# Side-chain substitutions in a nanobody designed against an Intestinibacter LprI family protein

A binding site made mostly of helices offers a nanobody an uneven mixture of greasy and charged groups. The chemical problem is to cover the hydrocarbon without crowding it, while giving nearby polar groups suitable partners. Here the target was a lysozyme inhibitor LprI family protein from Intestinibacter, possibly a single domain of it. All structures and binding effects described below came from computation, and none was measured.

Target sequence: MQTDERQQIDDIPWIEVRRIAAESYQMWDDKLNEIYGVLKQELPANEMAALKQEEIQWINERDSAVKQVEIQNGPGTYAPYEMSMTKLSMTRDRCYELVNSYFK

Starting nanobody sequence: EVQLVESGGGLVQAGGSLRLSCAASGSISDVFMIGWYRQAPGKQRVVVASILINGTLLYSNSVKGRFTISRDNAKNTVYLQMNSLKPEDTAVYYCWLEDLSRDEYWGQGTQVTVSS

Predicted complex (target, then binder):
Amino acid sequence: MQTDERQQIDDIPWIEVRRIAAESYQMWDDKLNEIYGVLKQELPANEMAALKQEEIQWINERDSAVKQVEIQNGPGTYAPYEMSMTKLSMTRDRCYELVNSYFK
Amino acid sequence: EVQLVESGGGLVQAGGSLRLSCAASGSISDVFMIGWYRQAPGKQRVVVASILINGTLLYSNSVKGRFTISRDNAKNTVYLQMNSLKPEDTAVYYCWLEDLSRDEYWGQGTQVTVSS
């Protein structure tokens, strides 16, 4: 397996692949905000305060993971794709975590 | 994990057609990108066609207008219809996907040989 081979040849519109990754991330971020909004309405104040702290920590973790991806890929156009895919993967997983934890 | 098995390769004269199939052992409806690569003798493996998660179809310039990618999610199968084949299309064709967990899966490949 060698993912860098895709960057050598611009045989497909890579800009479209990056755009679709960013769009997919945004859709899941919207879902996360929707889930959080429902929980904000439904949870008792103490549980909501705990969830808020947990979400702040999770955002910091996501930001750190994205920064590591940027550092690892260096300057150039490949880093934006990898950053979007990292955000997508983590945000989708967080949506499932919240649903599993709070909507049983 | 997903296993991918290609079929439909073979020998065909220039101008002919072939249809490749890729059967997946699990669901392909939630993958980020799925499609076909090919590797000609002595060359690097390069993308041929792909389907992205939002349904967008992308083709390399060398095959655009001649090849059509499609999928049947109920059968967990991806197809590549190859028309107007040229000797330059001779290669091993690999089915490939990347899922939302960033894992990549590859098939074993199927040989396509186009005689002049």

Numbering runs sequentially along each chain and follows no antibody scheme. In the starting model, the nanobody's CDR1 and CDR2 loops covered a hydrophobic patch around target V17 and I20. CDR3 lay along the target helix running through Y81 to R92, and the framework met target R6, I9 and I12. Each mutant was made from, and compared with, the best design at that point, called the working design. All substitutions were in the nanobody.

## CDR3 and the helix bearing target E82

The mutant L58I/E98R was predicted to strengthen binding and became the working design. In CDR3, E98 had hydrogen-bonded to target Y81. Arginine kept that bond and added a salt bridge to target E82, a plausible benefit of reversing the charge beside an acid. In CDR2, I58 retained target P13 but let go of I12. Nanobody R102 also gained contacts with target T86 and S89, while L100 lost its backbone hydrogen bond to S89. Neither substitution could be credited alone.

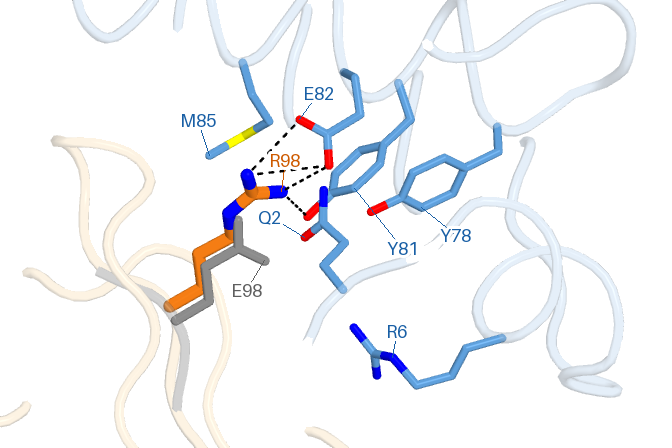
E98R is shown near target Y81, E82 and M85, with the old side chain gray, the new one orange and target residues blue. The close-ups each come from a single predicted structure, whose polar contacts are dashed; a bond that most other predictions lack is treated as absent in the text.

With N54D/R102L, predicted affinity decreased sharply, and the mutant could not be placed reliably on the target. N54 in CDR2 had rested against target I20. R102 in CDR3 had paired with target E82, hydrogen-bonded to T86 and lain along M85 and S89. Leucine can supply neither polar interaction, although a new charge beside target I20 may also have been costly.

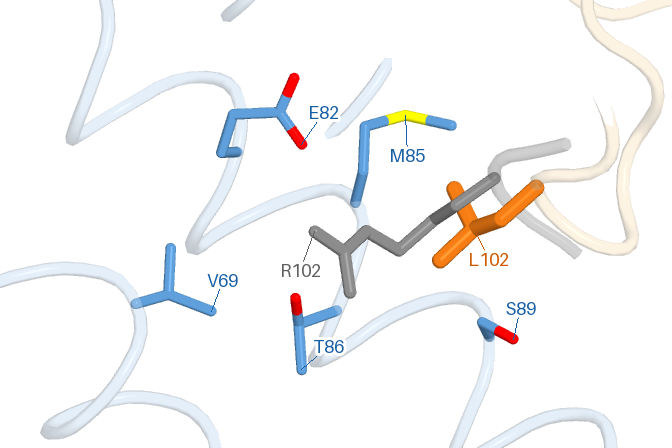
R102L is shown with target E82, M85, T86 and S89.

## CDR1, CDR2 and the patch around target I20

S50G/I53M/W96Y left predicted affinity essentially unchanged and was not kept. In CDR2, I53 had only grazed target I20 and S24, whereas the longer methionine settled against S24. Position 50 had no persistent target contact in either form, and Y96 in CDR3 merely brushed target Y81. A salt bridge appeared between nanobody D30 and target R92, without evident net benefit.

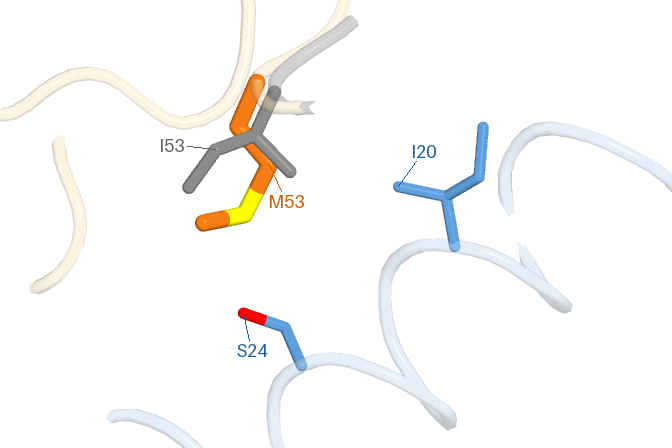
I53M is shown beside target I20 and S24.

The mutant L52F/D99E was predicted to diminish binding greatly. Phenylalanine in CDR2 touched target V17 and I20, as leucine had, but the nanobody shifted, and framework Q44 and V47 lost their hold on target I9 and D10. In CDR3, E99 gave up the aspartate's faint contact with target M85. The aromatic ring may have been too bulky for the original arrangement, though its effect was not isolated.

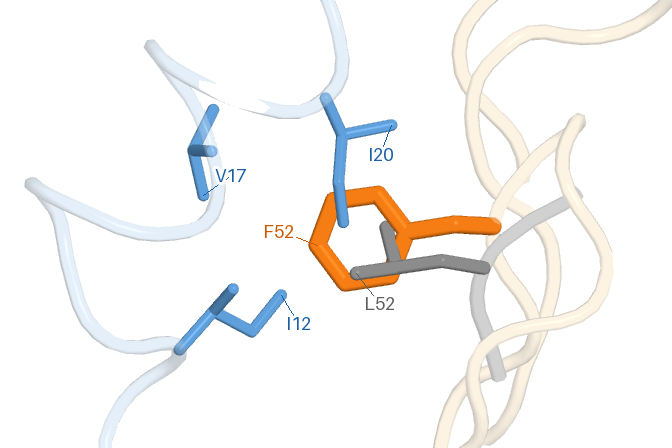
L52F is shown with target I12, V17 and I20.

For F32Y/I58L/Y59V, the predicted loss of affinity was large, and no dependable complex emerged. F32 in CDR1 had nestled among target V17, I20, A21, Y81 and M85, where an added hydroxyl might be hard to accommodate. Position 58, beside target P13, merely reverted to the leucine of the starting design. Y59 had no lasting target contact, so any effect there may have been indirect.

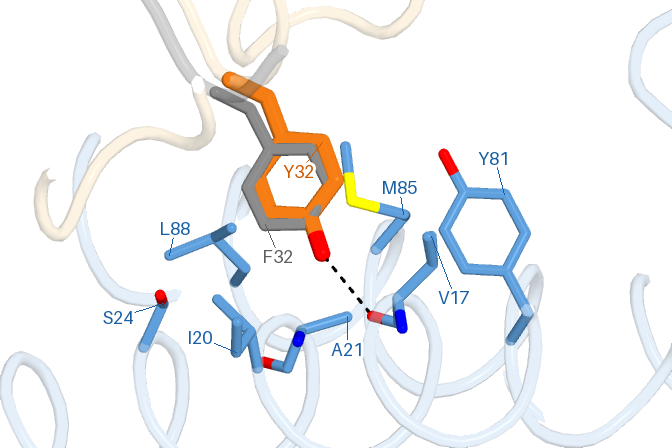
F32Y is shown among target V17, I20, A21, Y81 and M85.

L52Y/R98W was predicted to weaken binding severely, leaving the binding mode unresolved. Tyrosine put a large ring where leucine had met target V17 and I20, while tryptophan removed the charge that had paired with target E82. Crowding, loss of the salt bridge or both could account for the result.

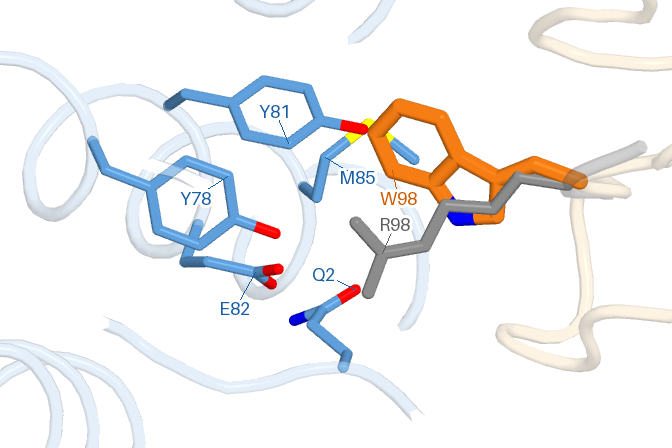
R98W, overlaid on the earlier design's pose, is shown near target Y81, E82 and M85.

Predicted affinity held about steady with T56Y/I58M, and the working design was retained. In CDR2, Y56 added target E16 to the threonine's contact with I20, and M58 extended from target P13 to I12 and V17. The bridge from nanobody D30 to target R92 appeared again. This edge of the patch evidently had room for larger side chains, but wider coverage brought no clear gain.

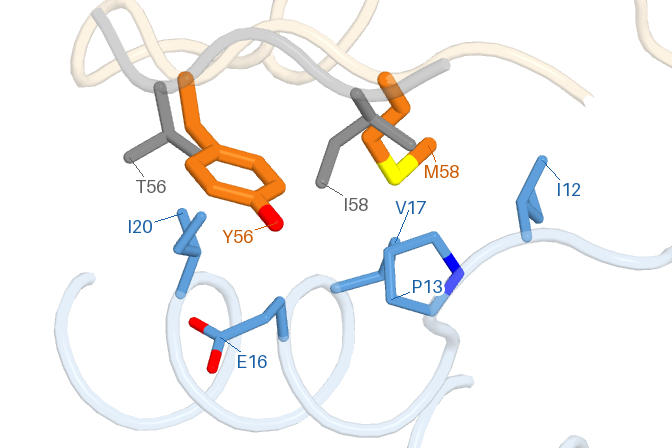
T56Y and I58M are shown with target I12, P13, E16, V17 and I20.

The mutant L52V/W96Y/D99T was predicted to boost binding and was carried forward. The smaller V52 kept target I20 and released V17, which nanobody I58 now reached. Y96 made no persistent target contact, and T99, like the aspartate before it, only skimmed target M85. Nanobody D30 paired with target R92, but V47 and N61 lost contacts with target D10 and D11, and nanobody E104 came close to the similarly charged target E82. These mixed changes did not clearly explain the gain, although compact valine may have let CDR2 seat more comfortably.

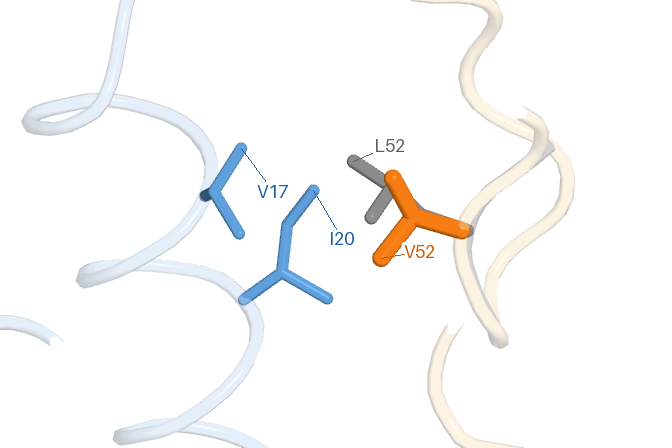
L52V is shown against target V17 and I20.

## Contacts spanning the I20 patch and the E82 helix

N54F/T56V/R98G was predicted to diminish binding drastically, and the model gave no trustworthy placement. N54 and T56 had both leaned on target I20, so more hydrophobic replacements might have seemed suitable. Glycine, however, removed the whole side chain that had engaged target Y81, E82 and now M85, a loss that could have masked any benefit in CDR2.

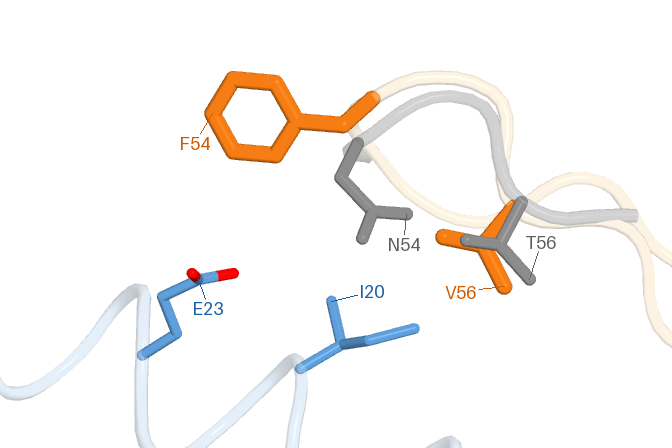
N54F and T56V, overlaid on the earlier design's pose, are shown with target I20 and E23.

Predicted affinity decreased steeply for N54T/I58V/E104Y, whose orientation on the target remained uncertain. Tyrosine removed the CDR3 acid near target E82, which might have eased repulsion. Meanwhile, threonine introduced branching beside target I20, and valine shortened the side chain covering target P13 and V17. The earlier contacts did not single out a cause.

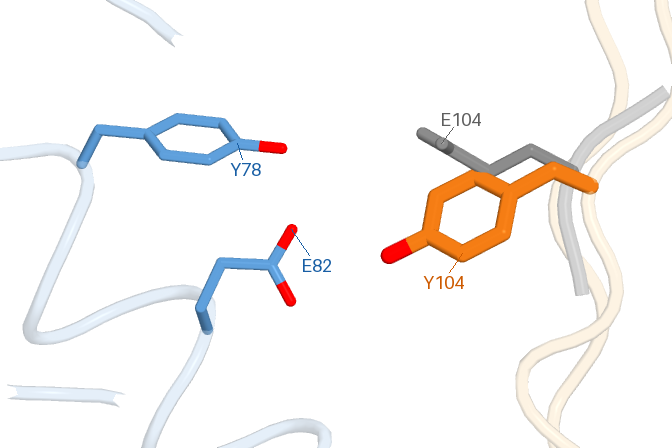
E104Y, overlaid on the earlier design's pose, is shown near target Y78 and E82.

The mutant N54Q/R98L/S101G was predicted to weaken binding greatly and yielded no credible complex. Glutamine lengthened the amide beside target I20. In CDR3, leucine could not reproduce the arginine's polar bonds to target Y81 and E82, and glycine removed the hydroxyl of S101, a residue that had hydrogen-bonded to target R92. Polar anchoring was thus probably reduced at both ends of this helical stretch.

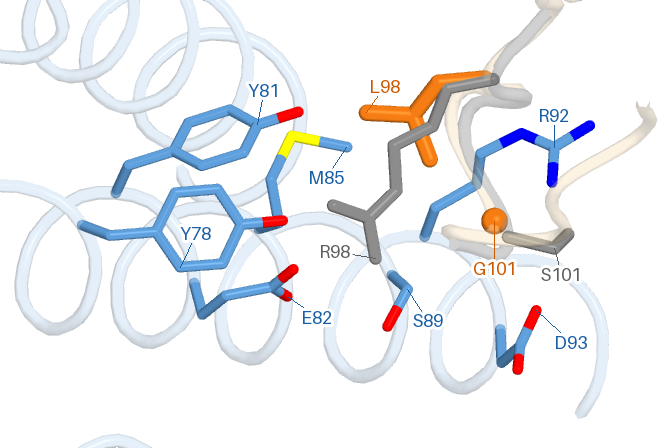
R98L and S101G, overlaid on the earlier design's pose, are shown with target Y81, E82, M85 and R92.

With R98W/T99Y/R102N came a large predicted decrease in affinity, and docking was again indeterminate. Both arginines had formed salt bridges with target E82, so the mutant left that acid without its partners. Asparagine also has much less reach for spanning target M85, T86 and S89, and tyrosine added bulk where T99 had scarcely met M85.

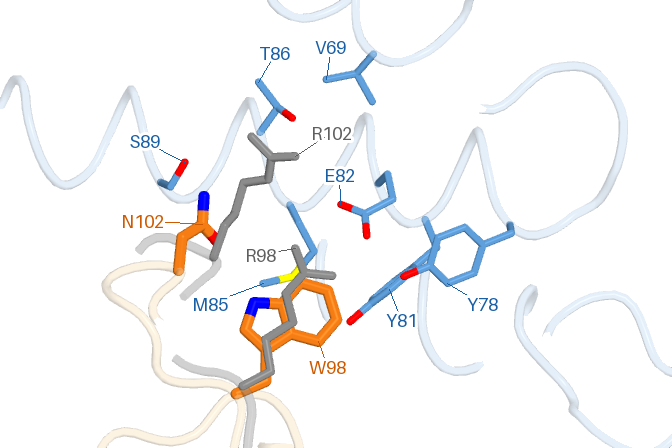
R98W and R102N, overlaid on the earlier design's pose, are shown with target Y81, E82, M85, T86 and S89.

R98V/S101N was predicted to diminish binding severely, with no well-defined arrangement of the two proteins. Asparagine can still form hydrogen bonds, though perhaps not in the geometry serine had used with target R92. Valine is short and nonpolar, and offered nothing to the hydroxyl of target Y81 or the charge of E82.

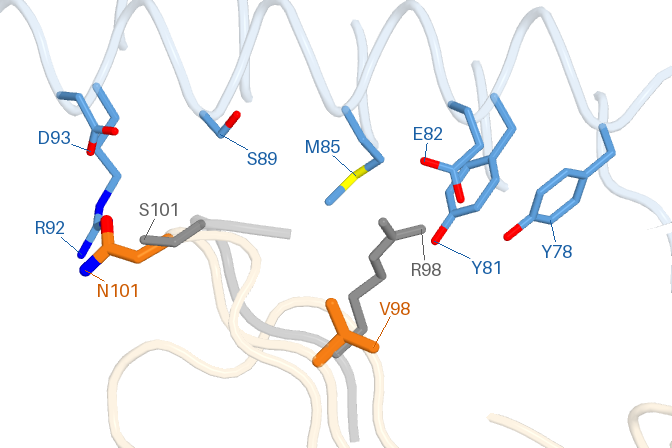
R98V and S101N, overlaid on the earlier design's pose, are shown with target Y81, E82, M85 and R92.

## CDR2 beside target S24

Predicted affinity increased with S50G/I53M, and this mutant became the working design. M53 lay against both target I20 and S24, which isoleucine had only grazed, while position 50 still had no regular target contact. Methionine's flexible chain plausibly filled this margin better, although glycine may have helped indirectly. The same pair had been neutral alongside W96Y before L52V and D99T were present, suggesting that its value depended on the surrounding sequence.

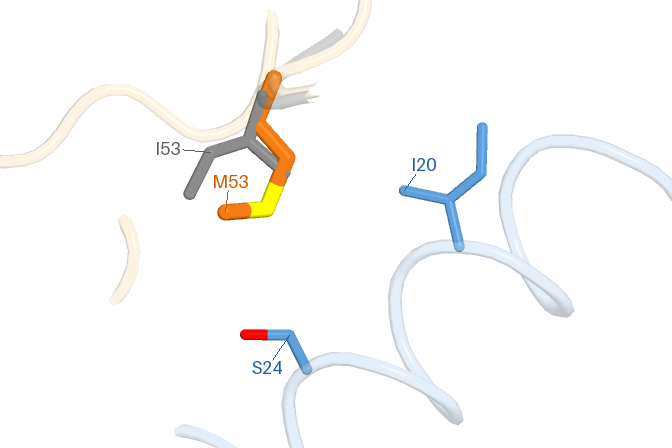
I53M is shown with target I20 and S24.

## CDR3 and the flanks of the interface

The mutant M33L/R98L was predicted to weaken binding sharply and could not be positioned with confidence. M33 in CDR1 had by now come to rest on target W14, and branched leucine may have fitted that ring less well. Leucine at 98 again sacrificed the polar bonds to target Y81 and E82, so the cost of M33L itself remained unknown.

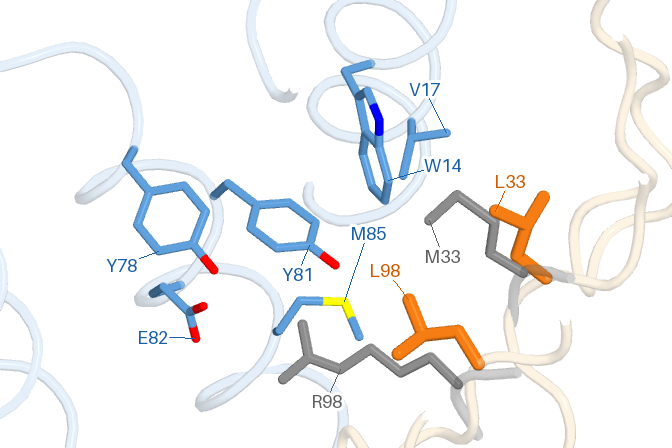
M33L and R98L are shown with target W14, V17, Y81, E82 and M85.

For N54D/E104F, predicted affinity decreased, though less drastically. D54 maintained the contact with target I20. E104 had formed a salt bridge with target R6 while sitting near E82, and phenylalanine traded both relationships for contacts with target Q2 and E5. The lost bridge, or the new charge beside I20, may have outweighed any relief of repulsion. Because the complex persisted with N54D here, R102L became the likelier main cause of the earlier N54D/R102L result.

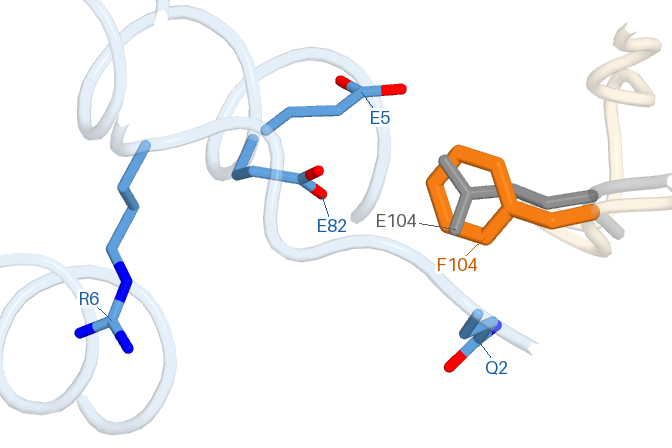
E104F is shown with target Q2, E5, R6 and E82.

R98T/S101I was predicted to diminish binding greatly, and no reliable bound structure was obtained. Threonine is polar, but probably too short to reach target Y81 as arginine and the original glutamate had, and it has no charge for target E82. Isoleucine replaced the serine bonded to target R92 with a hydrocarbon side chain.

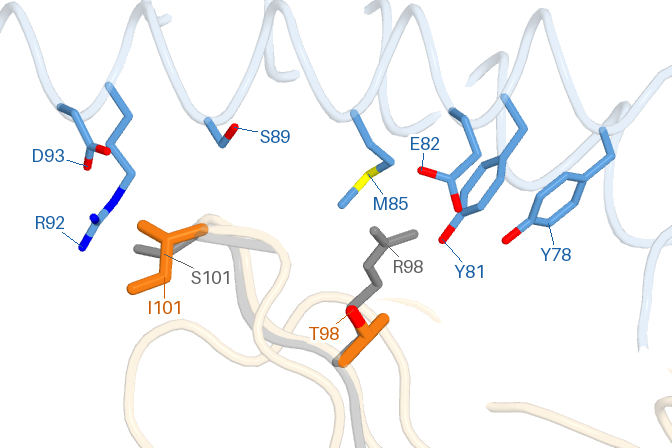
R98T and S101I are shown with target Y81, E82, M85 and R92.

Predicted affinity decreased sharply with Y59V/R98F/R102L, for which the model settled on no convincing placement. Y59 had only brushed target P13. R102 no longer bridged to target E82 in the working design, but it hydrogen-bonded to T86 and S89, while R98 still held Y81 and E82. Hydrophobic replacements might cover target M85, yet their side chains could make none of those polar bonds.

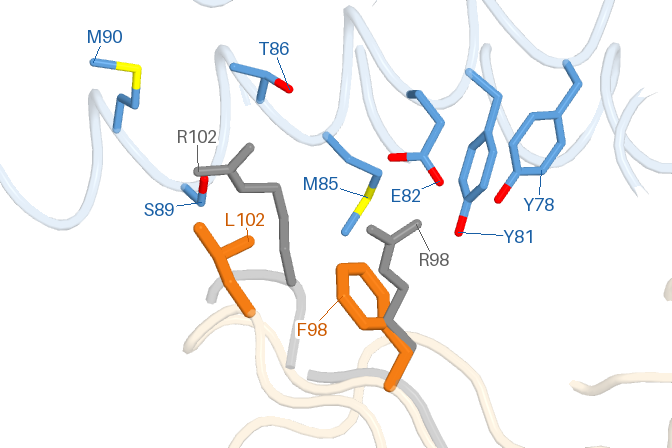
R98F and R102L, overlaid on the earlier design's pose, are shown with target Y81, E82, M85, T86 and S89.

The mutant R98I/L100H was predicted to weaken binding severely, and its binding mode was undetermined. L100 in CDR3 had lain against target L88 and R92, a surface that may suit leucine better than a polar ring. Isoleucine at 98 also forfeited the bonds to target Y81 and E82, so histidine could not be judged separately.

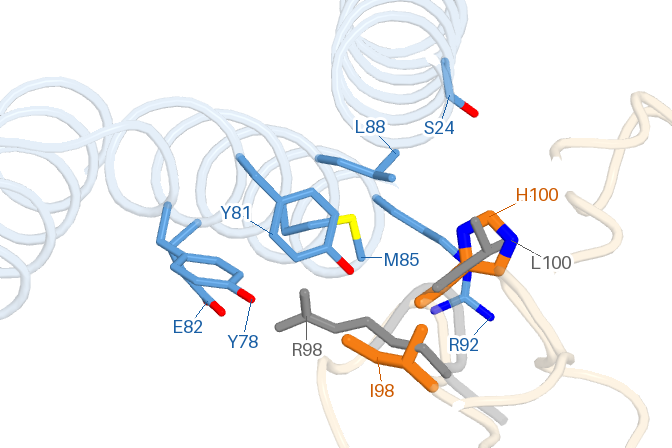
R98I and L100H are shown with target Y81, E82, M85, L88 and R92.

## The interface as a whole

The best design overall carried S50G/L52V/I53M/L58I/W96Y/E98R/D99T. Its predicted affinity was far higher than that of the starting nanobody, and its interface was modelled with confidence.

Final nanobody sequence: EVQLVESGGGLVQAGGSLRLSCAASGSISDVFMIGWYRQAPGKQRVVVAGIVMNGTLIYSNSVKGRFTISRDNAKNTVYLQMNSLKPEDTAVYYCYLRTLSRDEYWGQGTQVTVSS

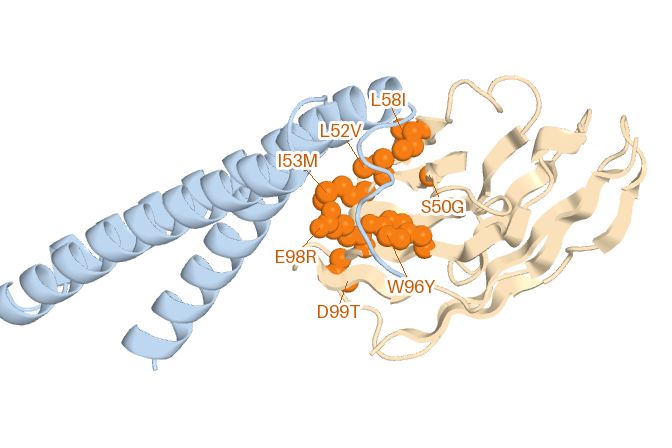
The final complex is shown with the target pale blue, the nanobody pale orange and the side chains that differ from the start as orange spheres.

The predictions favored well-fitted hydrophobic cover around target V17 and I20. Nanobody F32 spanned this patch and the neighbouring Y81 and M85, supported by compact V52, flexible M53 and aliphatic I58, with N54 and T56 beside I20 and M33 on target W14. Mutants with an aromatic residue at 52 or tyrosine at 32 fared poorly, and enlarging 56 and 58 together made little difference.

Along the opposite helix, the predictions favored long, polar, positively charged side chains: R98 for target Y81 and E82, and R102 for target T86 and S89. Nanobody L100 covered target L88, D30 and S101 engaged target R92, and E104 paired with target R6. Every mutant that replaced either arginine lost a reliable binding mode, although each carried other substitutions too. The clearest thing to avoid, by these predictions, was exchanging those arginines for short or hydrophobic side chains.